# Fitting a nanobody to a PARP-type domain protein from Sphingobacterium

A surface that mixes greasy side chains, acidic groups and exposed backbone poses an awkward chemical problem. A binder has to cover the nonpolar parts without burying a charge or hydrogen-bonding group that lacks a partner. The target here, a PARP-type domain-containing protein from Sphingobacterium, offered such a surface to a nanobody and its three binding loops, CDR1 to CDR3. All structures and binding effects below were computed, and none was measured.

Target sequence, possibly a single domain of the protein: MTQMLSSKTLTAKKSHRCDFCGMPIDIGEQYNRSFNVGDSAFTWKSHIHCDKIVEKIIDWDDLDDGGCSSDDFWTHVAVEWEKINNKSSTGQSYRQMLDEVRKHHNI

Starting nanobody: EVQLQASGGGLVQAGGSLRLSCAASGRLSGSYVLAWFRQAPGKEREFVTAIIAIIGGTSYTDSVKGRFTISRDNAKNTVYLEMNSLKPEDTAVYYCATGRFTGDTTVSDLSSLDYWGQGTQVTVSS

Structure prediction before any mutation:
Amino acid sequence: MTQMLSSKTLTAKKSHRCDFCGMPIDIGEQYNRSFNVGDSAFTWKSHIHCDKIVEKIIDWDDLDDGGCSSDDFWTHVAVEWEKINNKSSTGQSYRQMLDEVRKHHNI
Amino acid sequence: EVQLQASGGGLVQAGGSLRLSCAASGRLSGSYVLAWFRQAPGKEREFVTAIIAIIGGTSYTDSVKGRFTISRDNAKNTVYLEMNSLKPEDTAVYYCATGRFTGDTTVSDLSSLDYWGQGTQVTVSS
Repeated sequence: MTQMLSSKTLTAKKSHRCDFCGMPIDIGEQYNRSFNVGDSAFTWKSHIHCDKIVEKIIDWDDLDDGGCSSDDFWTHVAVEWEKINNKSSTGQSYRQMLDEVRKHHNI
Repeated sequence: EVQLQASGGGLVQAGGSLRLSCAASGRLSGSYVLAWFRQAPGKEREFVTAIIAIIGGTSYTDSVKGRFTISRDNAKNTVYLEMNSLKPEDTAVYYCATGRFTGDTTVSDLSSLDYWGQGTQVTVSS
């Protein structure tokens, strides 16, 4: 691969972990793999739905120098869930919050 | 809609330094890449460097590695390009651009960038 900074949609041939939500990317599931090659090489794997959520609810000026950690991702999901449901997210299941935020945004 | 304003160009001696700024107005999603391209007279626009805020990643073309640094100002929707050890071949109009960084995207391809700022001239005298 000689491309500099790129993202590709792939079908998982083994189980991966999403770098946003921390939940599995299952064999056979499509996902996005972002990467850079060379001295600053990195790889980032994410659910397609997590990428869409990030695009919808996280702004550039919300981010620190290190980008969106998994903790940051869940903080933003919880805030969005609270706005949708007009109630506190305290004690709410991460999976349920993610599912409801996805459903609200047709993701 | 995003509008980009590149600034900071000028005339500098070889070996000198210069800092460019790219300010974005409007909503800029965290998943957008912000990139610098340059175009020398009679040449095609070429990729220089990019930053992806959402994953904290940067990329540089080989000819600028170790001399140029891209960074962002969290408090402003602003990206900087710090250029050191400038050479006459760095002479070009420098453009900032942004676009969605999604599956099947390559940042060095001009078609991947949806919004482009006006350029700023950098001239490096020998």

Residues are numbered sequentially along each chain, without an antibody numbering scheme. Each step made substitutions in the template, the best nanobody so far, and was compared with it.

## Step 1: R27→E/I51→M

In CDR1, R27 formed a salt bridge with target D59 and hydrogen-bonded to the backbone of target E55 and K56. I51, in CDR2, lay against target W60. According to the prediction, the variant bound far worse than the template.

No reliable pose emerged. Glutamate would face an acid and lose arginine's hydrogen-bond donors, a plausible cause, although M51 may have contributed.

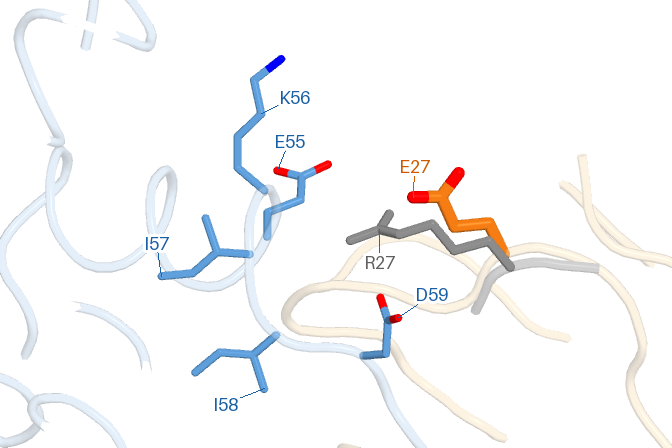
R27→E overlaid on the template's pose near target E55, K56 and D59, with the old side chain gray, the new one orange and target residues blue. Dashes in these pictures mark polar contacts in a single prediction; the discussion ignores those that don't recur across predictions.

## Step 2: T102→K/G103→R/D104→L

In CDR3, T102 and D104 hydrogen-bonded with target S7, and D104 also with the backbone of target T9. G103 only grazed that strand. For this binder, the substitutions were predicted to hinder binding severely.

The model could not place the variant with confidence. Long cationic side chains and the loss of a flexible glycine may have disturbed the loop's backbone pairing.

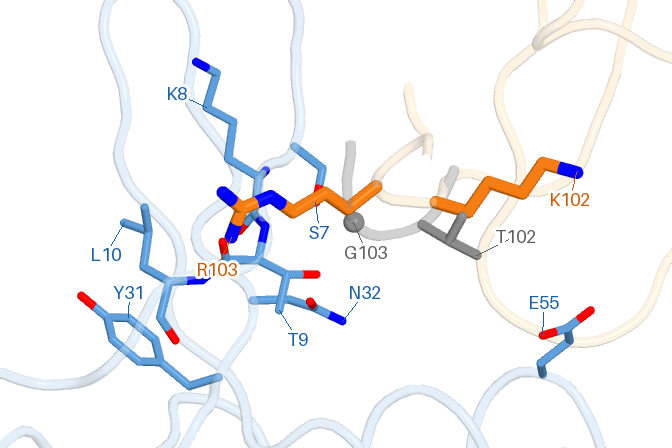
G103→R and T102→K overlaid on the template's pose near target S7, K8, T9 and N32.

## Step 3: I55→L/T106→L

I55 in CDR2 rested on target F42 and W44, and T106 in CDR3 on target S6. The prediction marked this variant as a better binder, and it became the template.

L55 kept the aromatic contacts, while L106 met target Q3. Binder I52 reached target F42, though hydrogen bonds to target N36 and D65 disappeared. Leucine branches farther from the backbone than isoleucine and perhaps fitted the rings better, but either substitution could explain the gain.

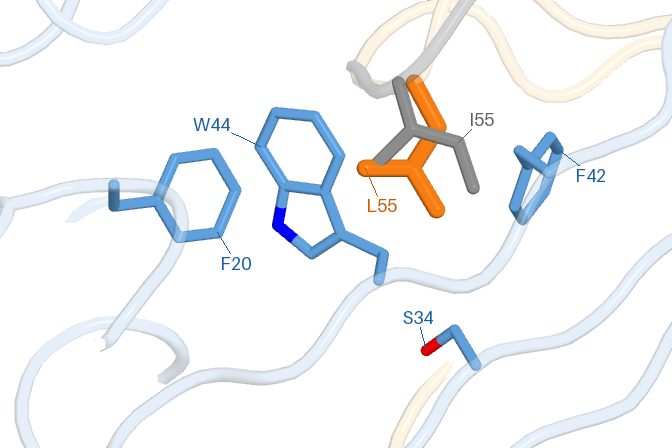
I55→L beside target F20, S34, F42 and W44.

## Step 4: I52→F/F101→L

I52 touched target L5 and F42, while F101 spread across target L5, S6, S7 and S34. The computed outcome was a loss of binding.

F52 contacted target M4 and L5, and L101 retained only target S7. Binder V107 also lost its packing and backbone bond with target L5. The broad ring at 101 may have helped seat CDR3 along the strand.

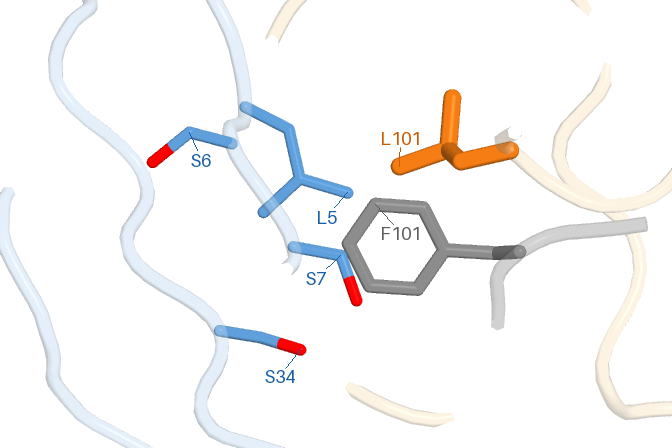
F101→L beside target L5, S6, S7 and S34.

## Step 5: S29→F/G56→D

S29 touched target E55 and hydrogen-bonded to its backbone. G56 skirted target S40 and the D65–G67 loop. Compared with the template, the pair produced much looser predicted binding.

There was no dependable pose to inspect. Aspartate may have been repelled by the acidic loop, or phenylalanine may have been too large for serine's place.

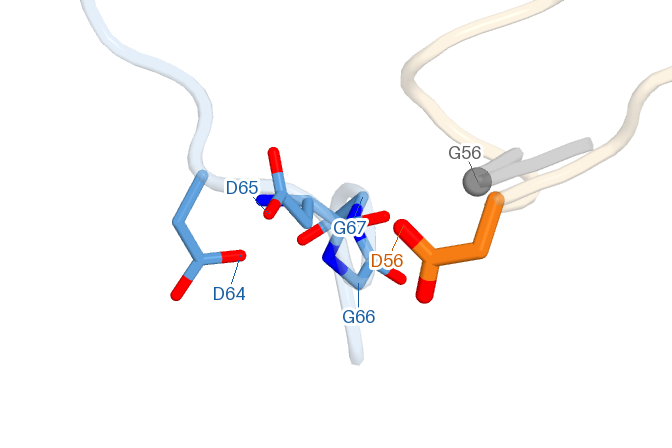
G56→D overlaid on the template's pose near target D64, D65, G66 and G67.

## Step 6: A53→G/G103→A

A53 sat against target W60, and G103 had little contact with the target. Carrying these substitutions, the modelled complex appeared less stable than the template's.

G53 scarcely reached the tryptophan, and A103 added no firm contact. Removing a methyl group probably cost packing and loosened CDR2, though restricting the backbone at 103 could also have mattered.

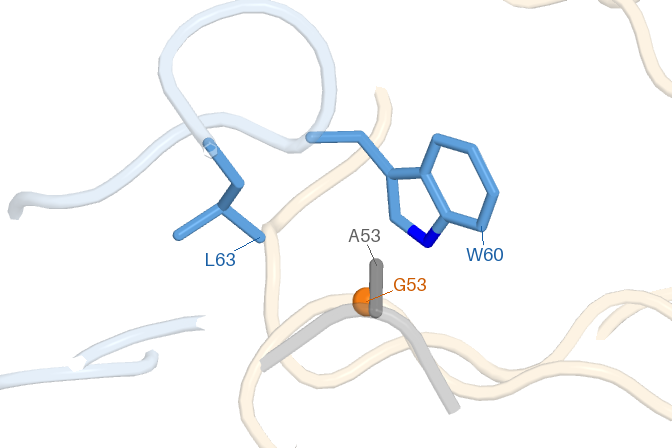
A53→G beside target W60 and L63.

## Step 7: I52→T/G103→T

I52 lay between target L5 and F42, while G103 hovered near target S7 and N32. According to the prediction, this variant bound much more weakly than the template.

Its pose was too uncertain to yield contacts. Threonine branches next to the backbone and may have resisted a bend that glycine allowed at 103, but the effect of T52 could not be separated.

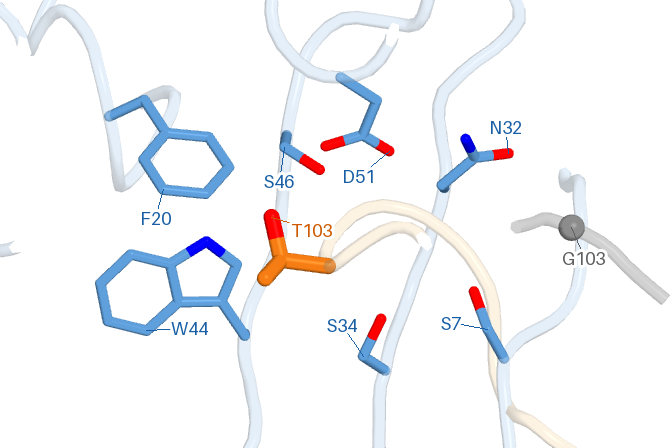
G103→T overlaid on the template's pose near target S7, N32, S34 and D51.

## Step 8: L55→W/G103→H

L55 contacted target F42 and W44, and G103 only brushed the target's S7–T9 stretch. For this binder, the pair was predicted to hinder binding.

W55 added target S34, while H103 hydrogen-bonded to target S7 and touched target N32. However, binder S29, I52 and I54 lost packing against target E55, F42 and I58, respectively. The larger rings may have made their contacts at their neighbours' expense.

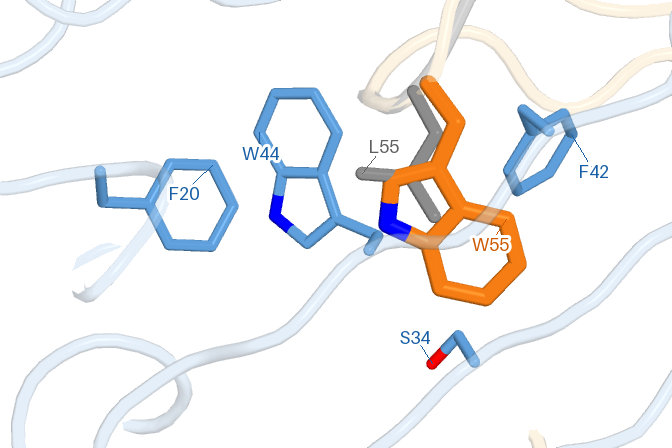
L55→W beside target F20, S34, F42 and W44.

## Step 9: A53→P/G56→A

A53 leaned on target W60, and G56 lay just off target S40 and G66. The model rated the variant a better binder, so it replaced the template.

P53 preserved the tryptophan contact. A56 touched target G66, and its backbone hydrogen-bonded to target S40. Some contacts elsewhere lapsed, including binder I51 with target W60. Both substitutions restrict the backbone, so they may have held CDR2 nearer its bound shape.

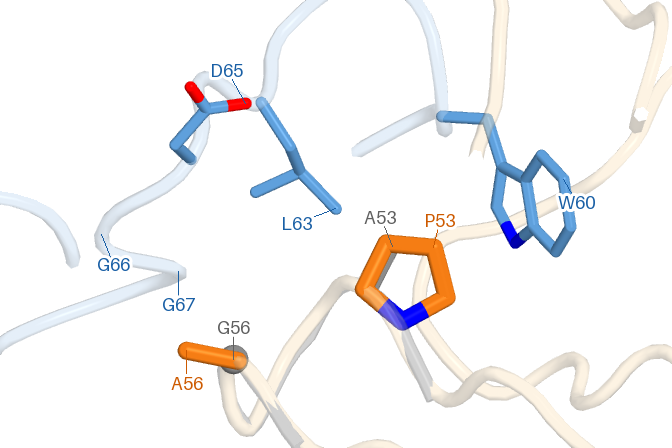
G56→A and A53→P beside target W60, L63, D65 and G66.

## Step 10: S31→L/I52→N/I54→L

S31 touched target E55, and I52 target L5. I54 occupied a hydrophobic pocket lined by target F20, V54, I58, L63 and C68. The predicted outcome was a gain in binding, and this design became the template.

L31 extended along the target helix over D51, V54 and E55. N52 stayed against target L5 and hydrogen-bonded to target N36. L54 kept the pocket contacts, apart from I58, and the backbone bond to target C68. Binder T102 also gained a hydrogen bond to target N32. Wider helix coverage and a well-partnered amide were plausible reasons, though no substitution was tested alone.

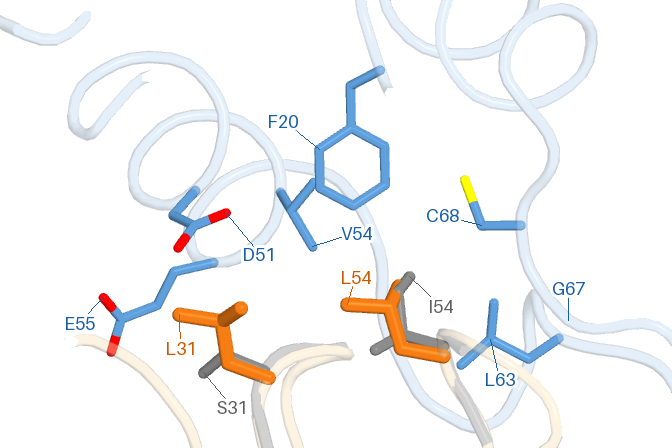
I54→L and S31→L beside target F20, D51, V54, E55, L63 and C68.

## Step 11: T102→Q/G103→Y

In this template, T102 hydrogen-bonded to target N32 and D51, and the G103 backbone to target S7 and K8. Against it, the substitutions produced far looser computed binding.

Q102 found no lasting partner. Y103 bonded to target K8, T9 and D51 and lay against target N32, but binder S29, F47 and N52 lost packing. Tyrosine's new contacts apparently did not repay the loss of threonine's short, well-placed hydroxyl and the shifts elsewhere.

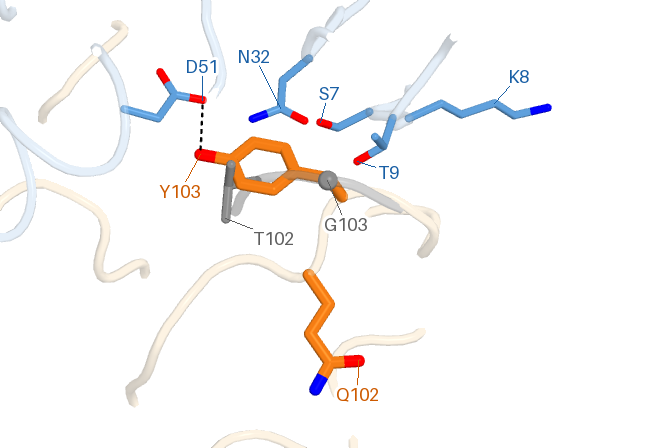
G103→Y and T102→Q beside target S7, K8, T9, N32 and D51.

## Step 12: S29→I/L54→S/G103→Q

S29 rested on target E55, L54 filled the hydrophobic pocket, and G103 paired with the target strand. With all three replaced, the predicted complex appeared far less stable.

No convincing pose was found. Serine would leave the pocket largely empty and put a hydroxyl among nonpolar groups, although the other substitutions could also have been costly.

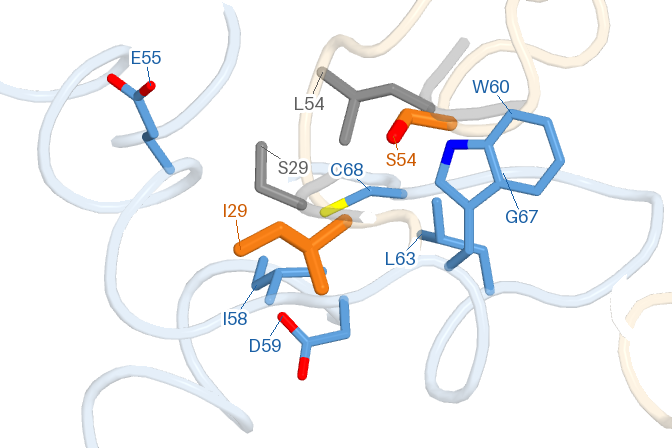
L54→S and S29→I overlaid on the template's pose near target E55, I58, W60, L63 and C68.

## Step 13: L54→A/G57→W/T58→A

L54 contacted target F20, V54, L63 and C68. G57 passed close to target L5 and V37, and T58 paired with the target V37 backbone. According to the prediction, the variant bound far worse.

Its placement was unreliable. Alanine probably underfilled the pocket, while tryptophan may have crowded the adjacent backbone pairing.

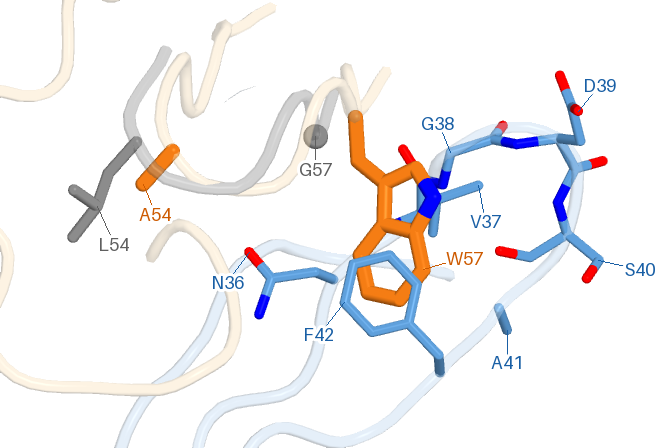
L54→A and G57→W overlaid on the template's pose near target N36, V37, G38 and F42.

## Step 14: L54→F/T105→V

L54 sat in the pocket, touching target V54 among others, and T105 made a backbone bond with target S7. For this binder, the pair was expected to hinder binding greatly.

F54 kept the pocket contacts except target V54, and V105 kept the backbone bond. A flat ring may have fitted poorly, or threonine's hydroxyl may have supported CDR3, but the contacts changed too little to explain so large a loss.

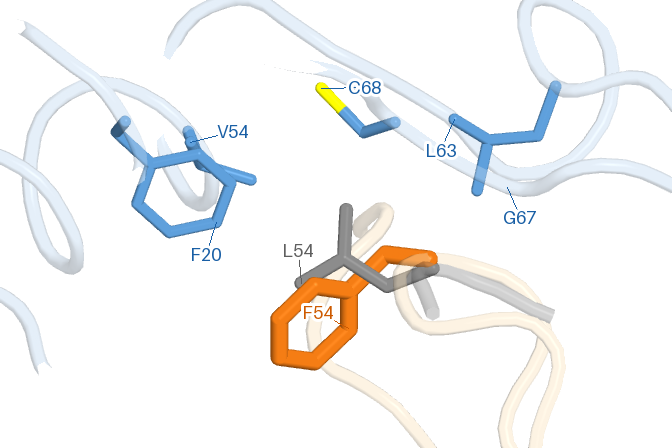
L54→F beside target F20, V54, L63 and C68.

## Step 15: S29→Q/G103→L

S29 lay against target E55, and G103 hydrogen-bonded with target S7 and K8. The prediction marked this variant as a much poorer binder.

It yielded no trustworthy pose. Both substitutions added bulk where small residues had approached the target closely, and either might have distorted its loop.

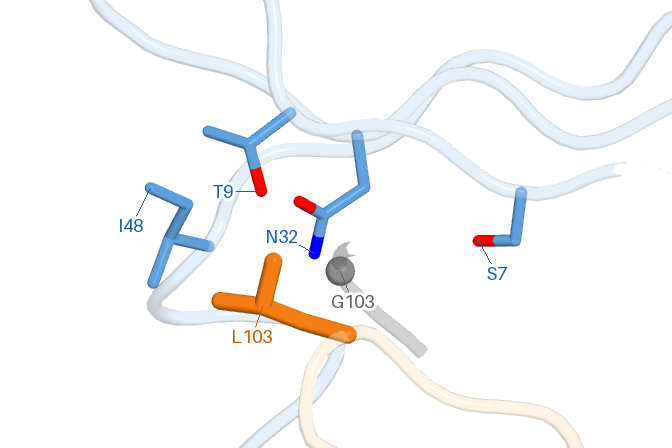
G103→L overlaid on the template's pose near target S7, T9, N32 and I48.

## Step 16: L54→I/V107→I

L54 occupied the pocket beside target F20. V107 touched target M4 and L5 and paired with the L5 backbone. The modelled outcome was a loss of binding.

I54 reproduced leucine's contacts, but I107 no longer touched target M4, and binder N52 lost its packing against target L5. This suggested a poorer fit at the target's N-terminus, without excluding a cost at 54.

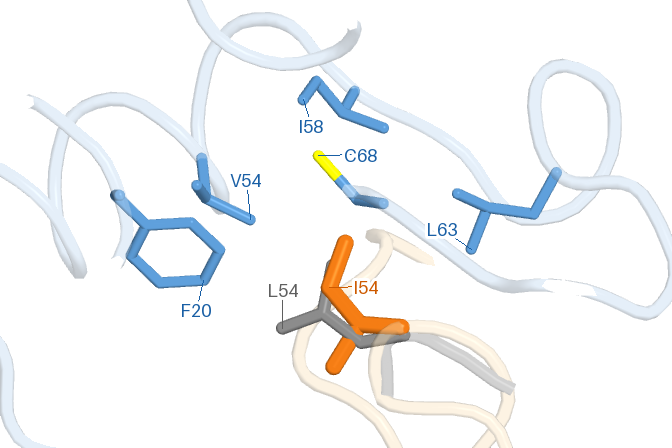
L54→I beside target F20, V54, I58, L63 and C68.

## Step 17: R100→G/G103→Y

R100 formed a salt bridge with target E55, while G103 bonded to the target strand. Compared with the template, the pair produced much weaker predicted binding.

G100 made no stable contact, Y103 hardly touched target S7, and binder F101 lost target S34. Removing the charge pair and altering the backbone's flexibility probably unseated part of CDR3.

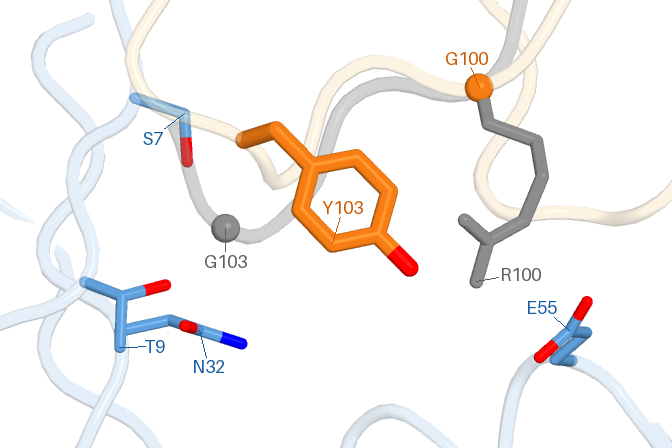
G103→Y and R100→G beside target S7, T9, N32 and E55.

## The final design

The best design was the template from step 10, carrying S31→L/I52→N/A53→P/I54→L/I55→L/G56→A/T106→L. It had a confidently modelled interface and was predicted to bind far better than the starting nanobody.

Final nanobody: EVQLQASGGGLVQAGGSLRLSCAASGRLSGLYVLAWFRQAPGKEREFVTAINPLLAGTSYTDSVKGRFTISRDNAKNTVYLEMNSLKPEDTAVYYCATGRFTGDTLVSDLSSLDYWGQGTQVTVSS

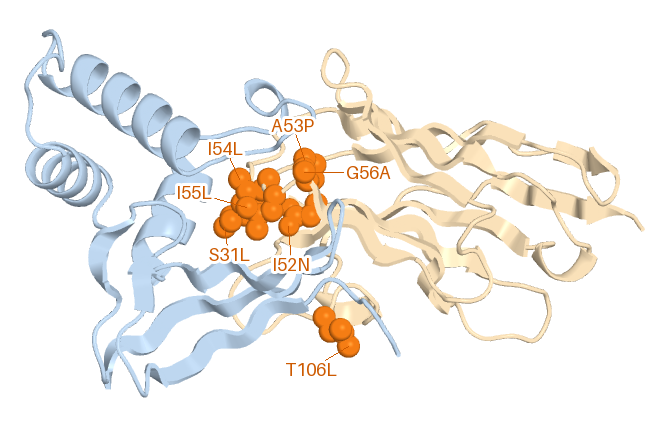
The whole final complex, with the target pale blue, the binder pale orange and side chains that differ from the start as orange spheres.

## What this target wants from a binder

Because substitutions came in groups, each preference remained an inference. The predictions favored a closely fitted aliphatic core in CDR2: leucine at 54 in the pocket around target F20, and leucine at 55 against target F42 and W44. Beside them, they favored proline at 53, alanine at 56 and an amide at 52 to meet target N36. Binder L28, L34, P53, R72 and V79 surrounded target W60, while L31 covered the helix at target V54.

At the polar edges, the favored designs kept R27 and R100 opposite target D59 and E55. In CDR3, they paired backbone with the target's L5–T9 stretch, using a broad ring at 101, a short hydroxyl at 102, glycine at 103 and valine at 107.

The predictions argued against acids at 27 or 56, larger residues at 29, and small or aromatic residues at 54. Every variant that replaced G103 also fared worse, even when the new side chain made contacts of its own.